# Side-chain swaps in a minibinder against a bacterial zinc-finger domain-containing protein

Target, a bacterial zinc-finger domain-containing protein: MKQLLEAIALTQDDEIDCSTCLDLVPIYVDRELAGADPARELPALRQHLAVCRECLEEYEALRELARLEAAGGLPGRQELLRQLRQQRPSA

Starting binder, 89 residues: DDEAEEEIEEVIEQLIEMLMRHIERRGLPSAPRFVRFFRRLLRRFRSFRAPRRRRRRPPSPREELVEFARFMLRRGLRFLAEVLIELLQ

Computed backbone of the complex, before any changes:
Amino acid sequence: MKQLLEAIALTQDDEIDCSTCLDLVPIYVDRELAGADPARELPALRQHLAVCRECLEEYEALRELARLEAAGGLPGRQELLRQLRQQRPSA
Amino acid sequence: DDEAEEEIEEVIEQLIEMLMRHIERRGLPSAPRFVRFFRRLLRRFRSFRAPRRRRRRPPSPREELVEFARFMLRRGLRFLAEVLIELLQ
């Protein structure tokens, strides 16, 4: 909630830059996956995604990763750790 | 140290490769998007570790991994950050 209020405050202007957009995309994705309507909550962010291909690509990748995680489509954390430790035995 | 930096970068690359292979195995149409995203992430990580980090002493490999995990959290990559943090435990 505090993060959403801060995002709203940062997007009161009609336009935002790429740095602000990329900082707020994770909040946008969280709201979207929670069933909210972040396009209405953060309209300047949505507008920036409409005109900036690089920020849009970042948002789409993060959204898809978050969807995979929520659906159980990513590998198990313990499986990844076991493989990483096996390939990189440290002292 | 050169060896510590190589080890951390290799761990991150291996993790990303494992995720990409998993995504490709599922046949998702977004696979090329993930490849571009992760390559940009690695470039930013290498830039983040560049000499602009002037400290009184160089960070240990553990400290660098924690810093990268924080970087990933800022980018909304909680799953990857949590794997890296747990690797330190």

The site had two main parts. Binder helix 2 lay along an acidic target helix, where Glu57, Glu58, Glu60 and Glu64 bordered Ala61 and Leu65. Binder helices 1 and 4 met target Leu80, Leu81 and Leu84, flanked by Arg77, Arg85 and Arg88.

All structures and binding outcomes here were computed, not measured. Each variant was compared with its parent, the best design up to that point.

## 1. Phe37Asp and Gln89Glu

Phe37Asp with Gln89Glu was predicted to be highly unfavorable for binding. Phe37, in helix 2, had rested against target Glu58 and Ala61, while the terminal Gln89 only grazed target Arg85. The variant could not be placed reliably on the target. Trading a ring for an acid beside Glu58 was a plausible cause, though neither swap was tested alone.

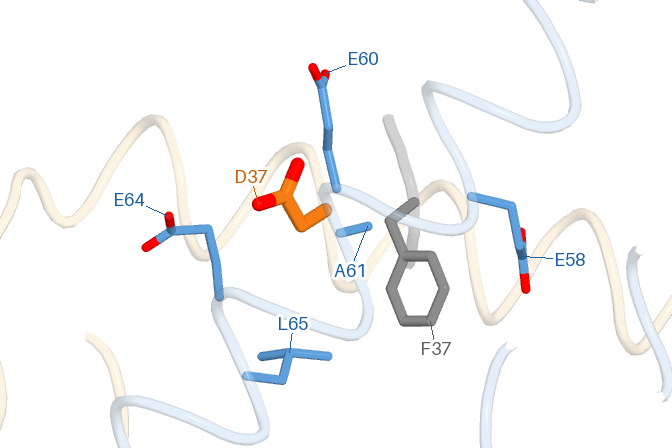
Phe37Asp near target Glu58 and Ala61, with the old side chain gray, the new one orange and target residues blue. Here and below, any dashes link polar atoms that lie close in one sampled model; a bond that most other predictions lack is treated as absent in the text.

## 2. Phe34Leu

Once Phe34Leu was introduced, the predicted interaction strengthened greatly. The leucine, in helix 2, kept the ring's contacts with target Ala61, Glu64 and Leu65 but no longer reached Leu68. Elsewhere, binder Leu19 gained target Leu80, while His22, Ile23 and Arg40 lost contacts. A smaller hydrophobic side chain may have let the helix seat better. This variant became the parent.

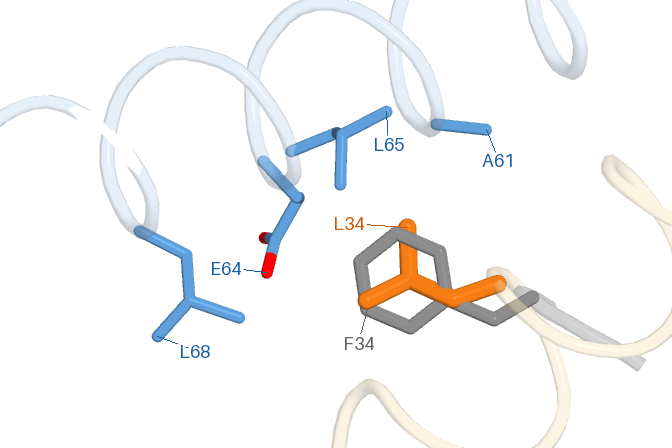
Phe34Leu with target Ala61, Glu64, Leu65 and Leu68.

## 3. Met18Val

The binder with Met18Val was a predicted hit comparable to the parent. Met18 had reached from helix 1 to target Leu80, Gln83 and Leu84, whereas the shorter valine touched only Gln83. The contacts did not explain why this cost so little. The parent was retained.

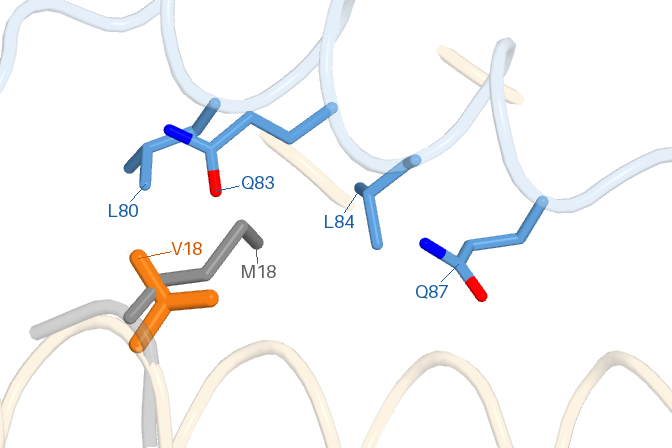
Met18Val with target Leu80, Gln83 and Leu84.

## 4. Arg33His

Arg33His made predicted binding weaker. Histidine stayed against target Glu60 and Ala61, but exchanged the arginine's salt bridge to Glu60 for a hydrogen bond to the Ala61 backbone. Binder Leu15 gained target Leu84, and Leu19 lost Leu80. A short polar ring may have fitted this helix 2 position poorly, and the swap was dropped.

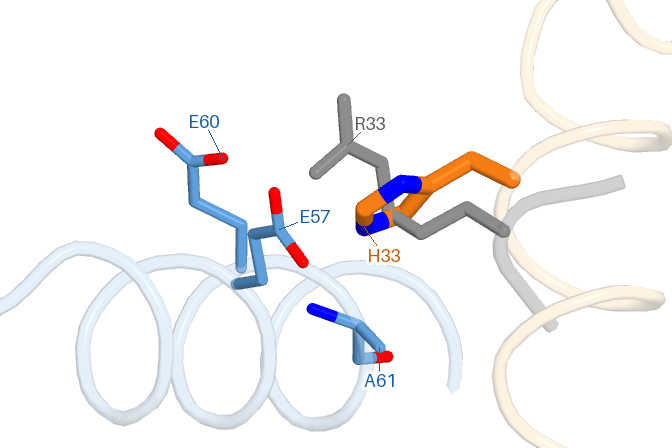
Arg33His with target Glu57, Glu60 and Ala61.

## 5. Arg33Leu, Leu41Gln and Met72Phe

Together, Arg33Leu, Leu41Gln and Met72Phe were computed to be favorable for binding. Leu33 gave up the salt bridge but lay against target Glu57, Glu60 and Ala61. Gln41 hydrogen-bonded to target Glu58, where leucine had made no steady contact. Position 72, in helix 3, stayed off the target.

Binder Phe37 also gained target Leu62, and Arg40 recovered a salt bridge to Glu57. A closer fit along helix 2 seemed likely, but no single swap could be credited. All three entered the parent.

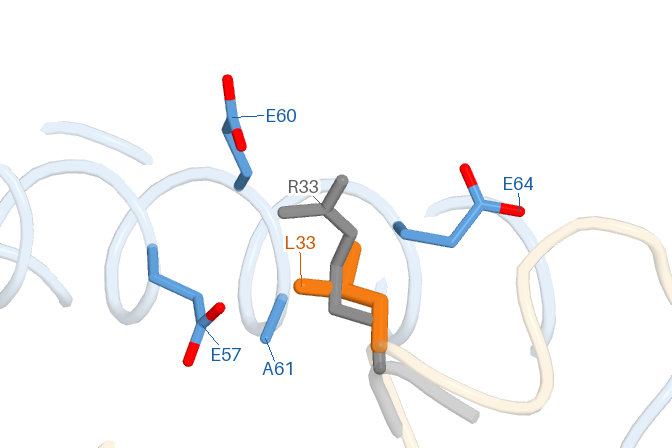
Arg33Leu with target Glu57, Glu60, Ala61 and Glu64.

## 6. Glu10Arg and Leu19Met

With Glu10Arg and Leu19Met in helix 1, the modelled interaction persisted essentially unaltered. Arg10 lost the glutamate's salt bridge to target Arg88. Met19 settled against target Pro75 and Leu80, which leucine had only brushed. Binder Arg44 and Arg74 gained salt bridges and Arg78 lost one, with no net benefit. Neither swap was kept.

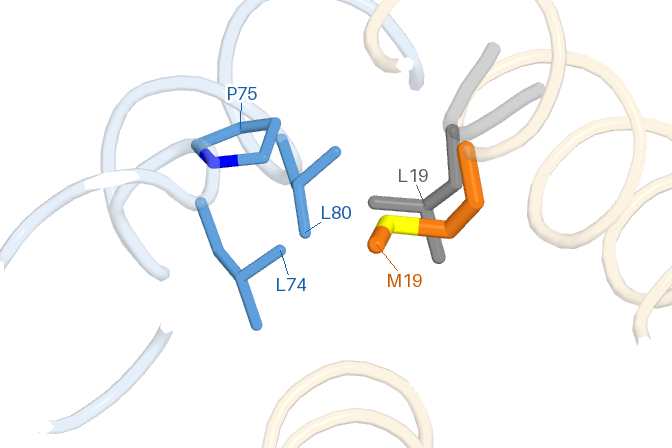
Leu19Met with target Leu74, Pro75 and Leu80.

## 7. Glu10Arg and Glu67Ala

The variant carrying Glu10Arg and Glu67Ala was predicted to match the parent. The salt bridge to target Arg88 disappeared again, and position 67, in helix 3, had no steady target contact with either side chain. The parent stood.

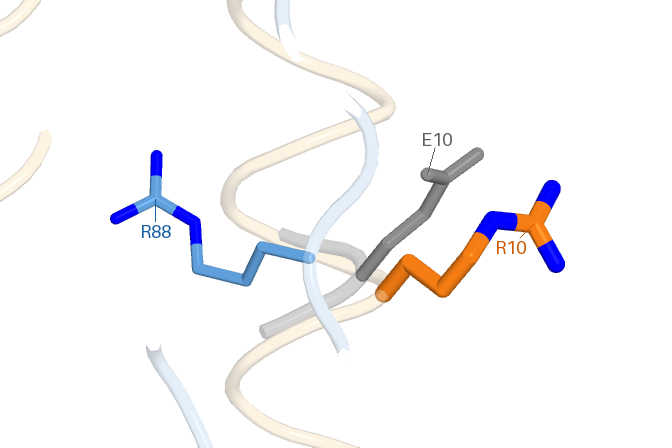
Glu10Arg with target Arg88.

## 8. Glu10Arg

Glu10Arg alone made predicted binding no different. It replaced the salt bridge with a positive charge close to target Arg88. That pair probably contributed little, as is common for charges exposed to water. Glu10 stayed.

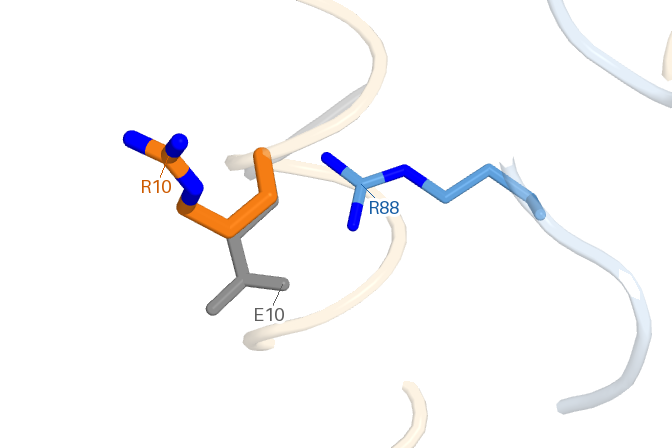
The Glu10Arg swap beside target Arg88.

## 9. Glu10Arg, Ser60Thr and Leu87Tyr

Glu10Arg, Ser60Thr and Leu87Tyr were jointly neutral for predicted binding. Arg10 and the loop residue Thr60 made no steady target contact. In helix 4, Leu87 had touched only target Leu81. Tyrosine extended to Leu84, Arg85 and Arg88, with a backbone hydrogen bond involving Arg85 and a hydrogen bond to Arg88. The broader footprint brought no evident gain, and the parent was unchanged.

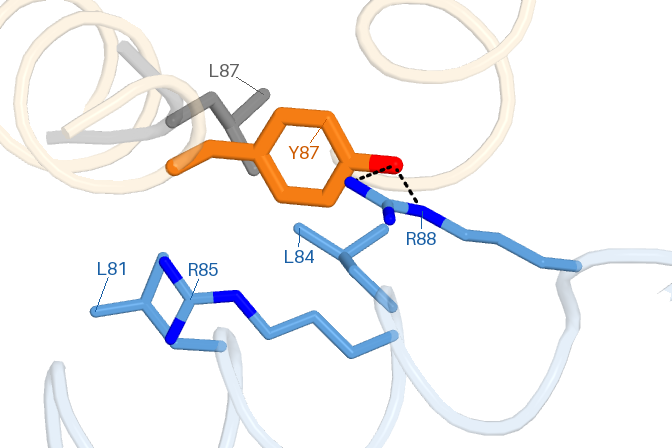
Leu87Tyr with target Leu81, Leu84, Arg85 and Arg88.

## 10. Ile12Ala

After Ile12Ala was introduced, the computed interaction remained about the same. Neither side chain at this helix 1 position steadily touched the target, which probably explained the tolerance. Binder Val83 gained target Leu80, but the swap was not adopted.

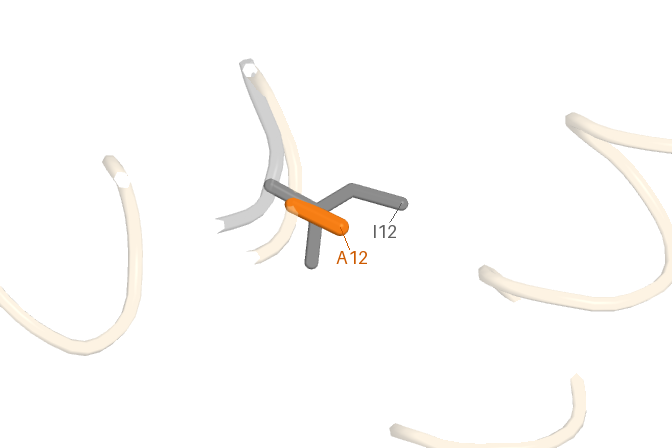
Ile12Ala, with no target residue close enough to be drawn.

## 11. Leu34Trp and Arg78Asn

The binder with Leu34Trp and Arg78Asn was a far weaker predicted hit than the parent. Tryptophan kept target Glu64 and Leu65 but lost Ala61. Asn78, in helix 4, lost the salt bridge to target Asp30, and binder Val11, Ser30 and Phe79 also shed contacts. That bridge had vanished without penalty in variant 6, so excess bulk at 34 was the likelier cause. Both swaps were discarded.

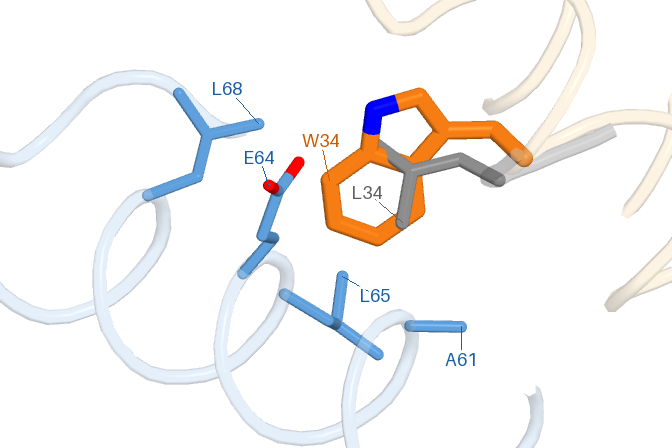
Leu34Trp with target Ala61, Glu64, Leu65 and Leu68.

## 12. Glu10Arg, His22Tyr and Phe79Leu

Glu10Arg, His22Tyr and Phe79Leu made no appreciable difference to predicted binding. Arg10 again lacked a partner. Tyr22, in helix 1, kept target Pro75 but lost the hydrogen bond to the Gly73 backbone. Leu79, in helix 4, retained target Arg77 and Leu80 and exchanged Glu69 for Gly76. Neither that hydrogen bond nor the ring at 79 appeared essential. The parent stayed.

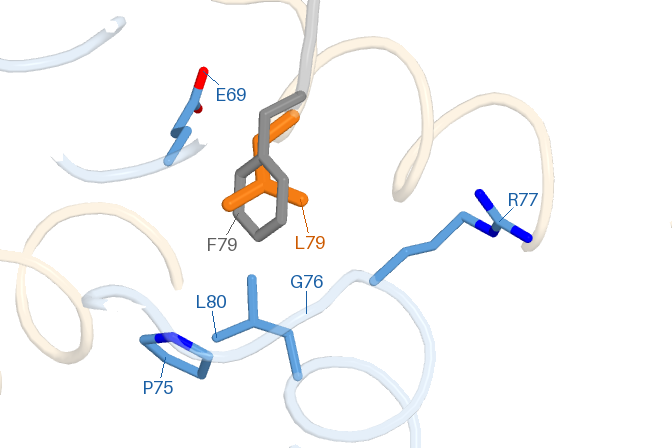
Phe79Leu with target Glu69, Gly76, Arg77 and Leu80.

## 13. Leu33Thr, Leu34Gln and Arg36Ser

Leu33Thr, Leu34Gln and Arg36Ser were predicted to be strongly unfavorable for binding. Thr33 only skimmed target Ala61. Gln34 kept target Leu65 and hydrogen-bonded to the Ala61 backbone, but lost Glu64. Ser36 made no steady contact, and the salt bridges from binder positions 36 and 40 to target Glu57 both disappeared. Helix 2 had lost hydrophobic cover and charge pairing together, so the blame could not be divided. None was kept.

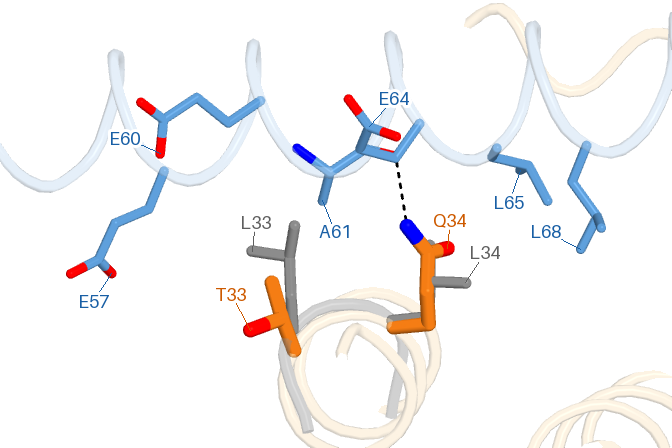
Leu34Gln and Leu33Thr with target Glu57, Glu60, Ala61, Glu64 and Leu65.

## 14. Leu87Tyr

With Leu87Tyr alone, the predicted interaction was essentially unaltered. The larger ring added target Leu84 and Arg85 to the Leu81 contact. Binder Gln14 gained a hydrogen bond to target Arg88, while Arg78 lost its bridge to Asp30. Extra coverage here was not enough to displace the parent.

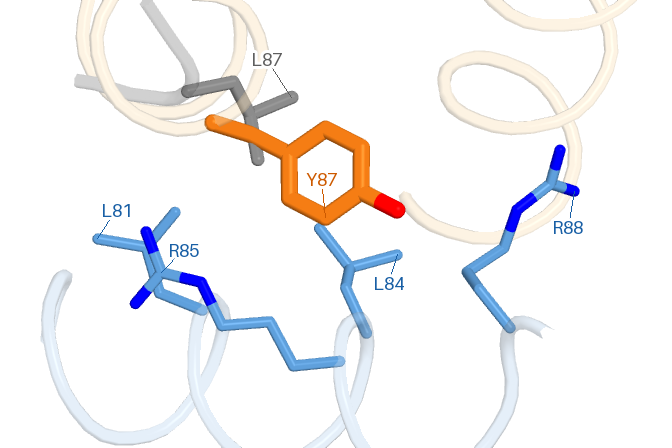
Leu87Tyr beside target Leu81, Leu84 and Arg85.

## 15. Glu10Arg and Glu86Gln

The binder with Glu10Arg and Glu86Gln was a comparable hit to the parent in the predictions. Arg10 left target Arg88 and grazed Pro89 and Ala91. Gln86, in helix 4, kept target Leu81 but lost a salt bridge to Arg77 and a hydrogen bond to Gln78. These polar links seemed dispensable, and the parent was retained.

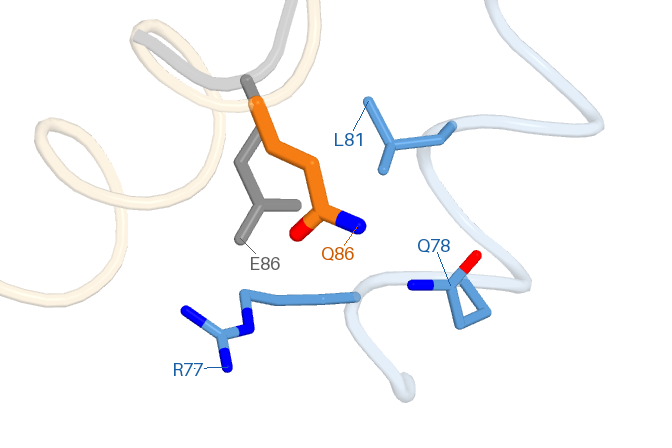
Glu86Gln with target Arg77, Gln78 and Leu81.

## 16. Phe79Thr and Leu87Tyr

Phe79Thr with Leu87Tyr made predicted binding stronger. Thr79 touched only target Arg77, giving up Glu69 and Leu80, while Tyr87 spanned target Leu81, Leu84, Arg85 and Arg88. In helix 1, Gln14, Ile23 and Arg26 gained target Arg88, Leu74 and Gly73, respectively. Binder Arg78, Glu82 and Glu86 lost polar links.

Because Leu87Tyr alone had been neutral, the gain required Phe79Thr, either by itself or in combination. Removing the ring may have let helix 1 settle closer. Both swaps entered the parent.

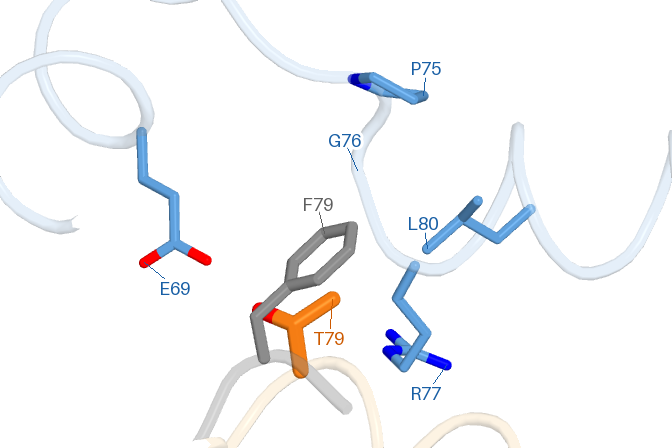
Phe79Thr with target Glu69, Arg77 and Leu80.

## 17. Gln14Thr, Phe37Glu and Arg40His

Gln14Thr, Phe37Glu and Arg40His were computed to be very unfavorable for binding. Thr14 kept target Leu84 and Arg88 but lost the hydrogen bonds to Gln87 and Arg88. Glu37 lost target Leu62 and placed a negative charge near Glu58, while His40 gave up salt bridges to Glu57 and Glu58. Binder Tyr87 also lost contacts. Repulsion at the acidic helix probably contributed, though no swap was isolated. The parent stood.

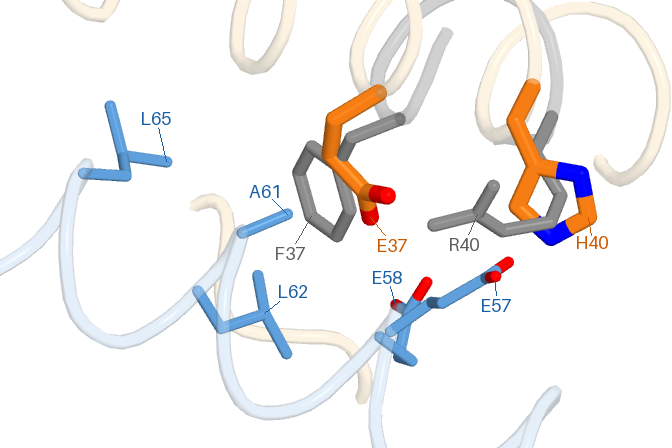
Phe37Glu and Arg40His with target Glu57, Glu58, Ala61 and Leu62.

## 18. Gln14Tyr and Phe37Lys

Once Gln14Tyr and Phe37Lys were introduced, the predicted interaction weakened sharply. No reliable bound arrangement emerged, so the new contacts could not be read. Either charge at 37 had now accompanied a large loss, suggesting that the ring's fit against target Ala61 and Leu62 mattered. Tyr14 could also have been responsible. Both were rejected.

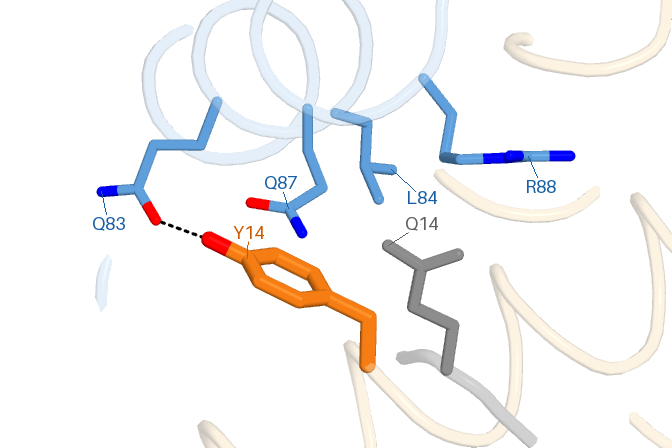
Gln14Tyr with target Leu84, Gln87 and Arg88.

## 19. Gln14Glu, Phe38Tyr and Arg74Ile

The binder with Gln14Glu, Phe38Tyr and Arg74Ile was a predicted hit on a par with the parent. Glu14 formed a salt bridge with target Arg88 but lost Leu84 and Gln87. Tyr38, in helix 2, kept the ring contact with target Leu65. Ile74, in helix 3, lost the salt bridge to target Asp23 and only brushed Asp23 and Pro26. The changes were either minor or offsetting, and none was kept.

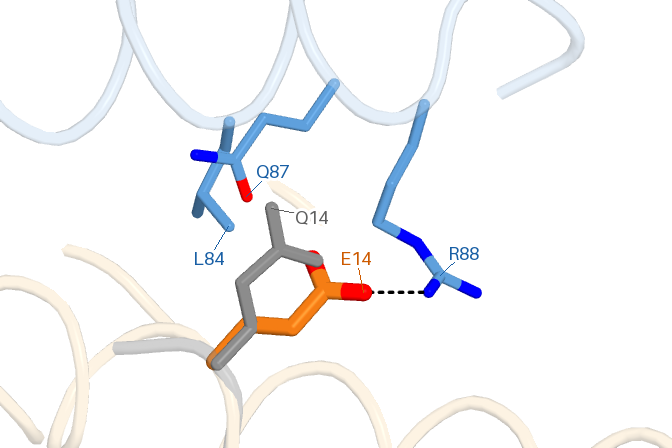
Gln14Glu with target Leu84, Gln87 and Arg88.

## The best design

Variant 16 was the best overall, with a confidently modelled interface and far stronger predicted binding than the start. It carried Arg33Leu, Phe34Leu, Leu41Gln, Met72Phe, Phe79Thr and Leu87Tyr.

Final binder: DDEAEEEIEEVIEQLIEMLMRHIERRGLPSAPLLVRFFRRQLRRFRSFRAPRRRRRRPPSPREELVEFARFFLRRGLRTLAEVLIEYLQ

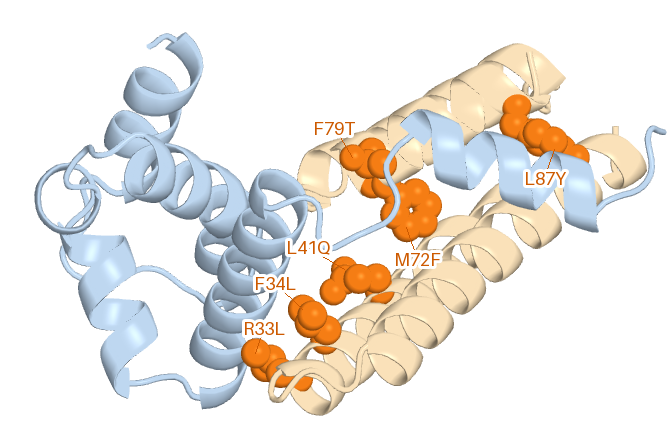
The final complex, with the target pale blue, the binder pale orange and side chains that differ from the start as orange spheres.

## What the target wants

The predictions favored hydrophobic side chains on binder helix 2 over target Ala61, Leu62 and Leu65. Leucine at 34 had the clearest support, accompanied by Leu33, Phe37 and an aromatic ring at 38. Beside them, binder Arg36, Arg40, Arg44 and Gln41 paired with target Glu57 and Glu58.

At target Leu80, Leu81 and Leu84, the favored design supplied a largely hydrophobic face from binder Val11, Leu15, Met18, Leu19 and Val83. Small Thr79 combined with Tyr87 improved predicted binding. The salt bridges from binder positions 10, 74, 78 and 86 appeared to matter little.

The predictions argued against histidine at 33. On evidence from combined swaps only, they also disfavored either charge at 37, tryptophan or glutamine at 34, and removal of the arginines facing the target's acidic helix.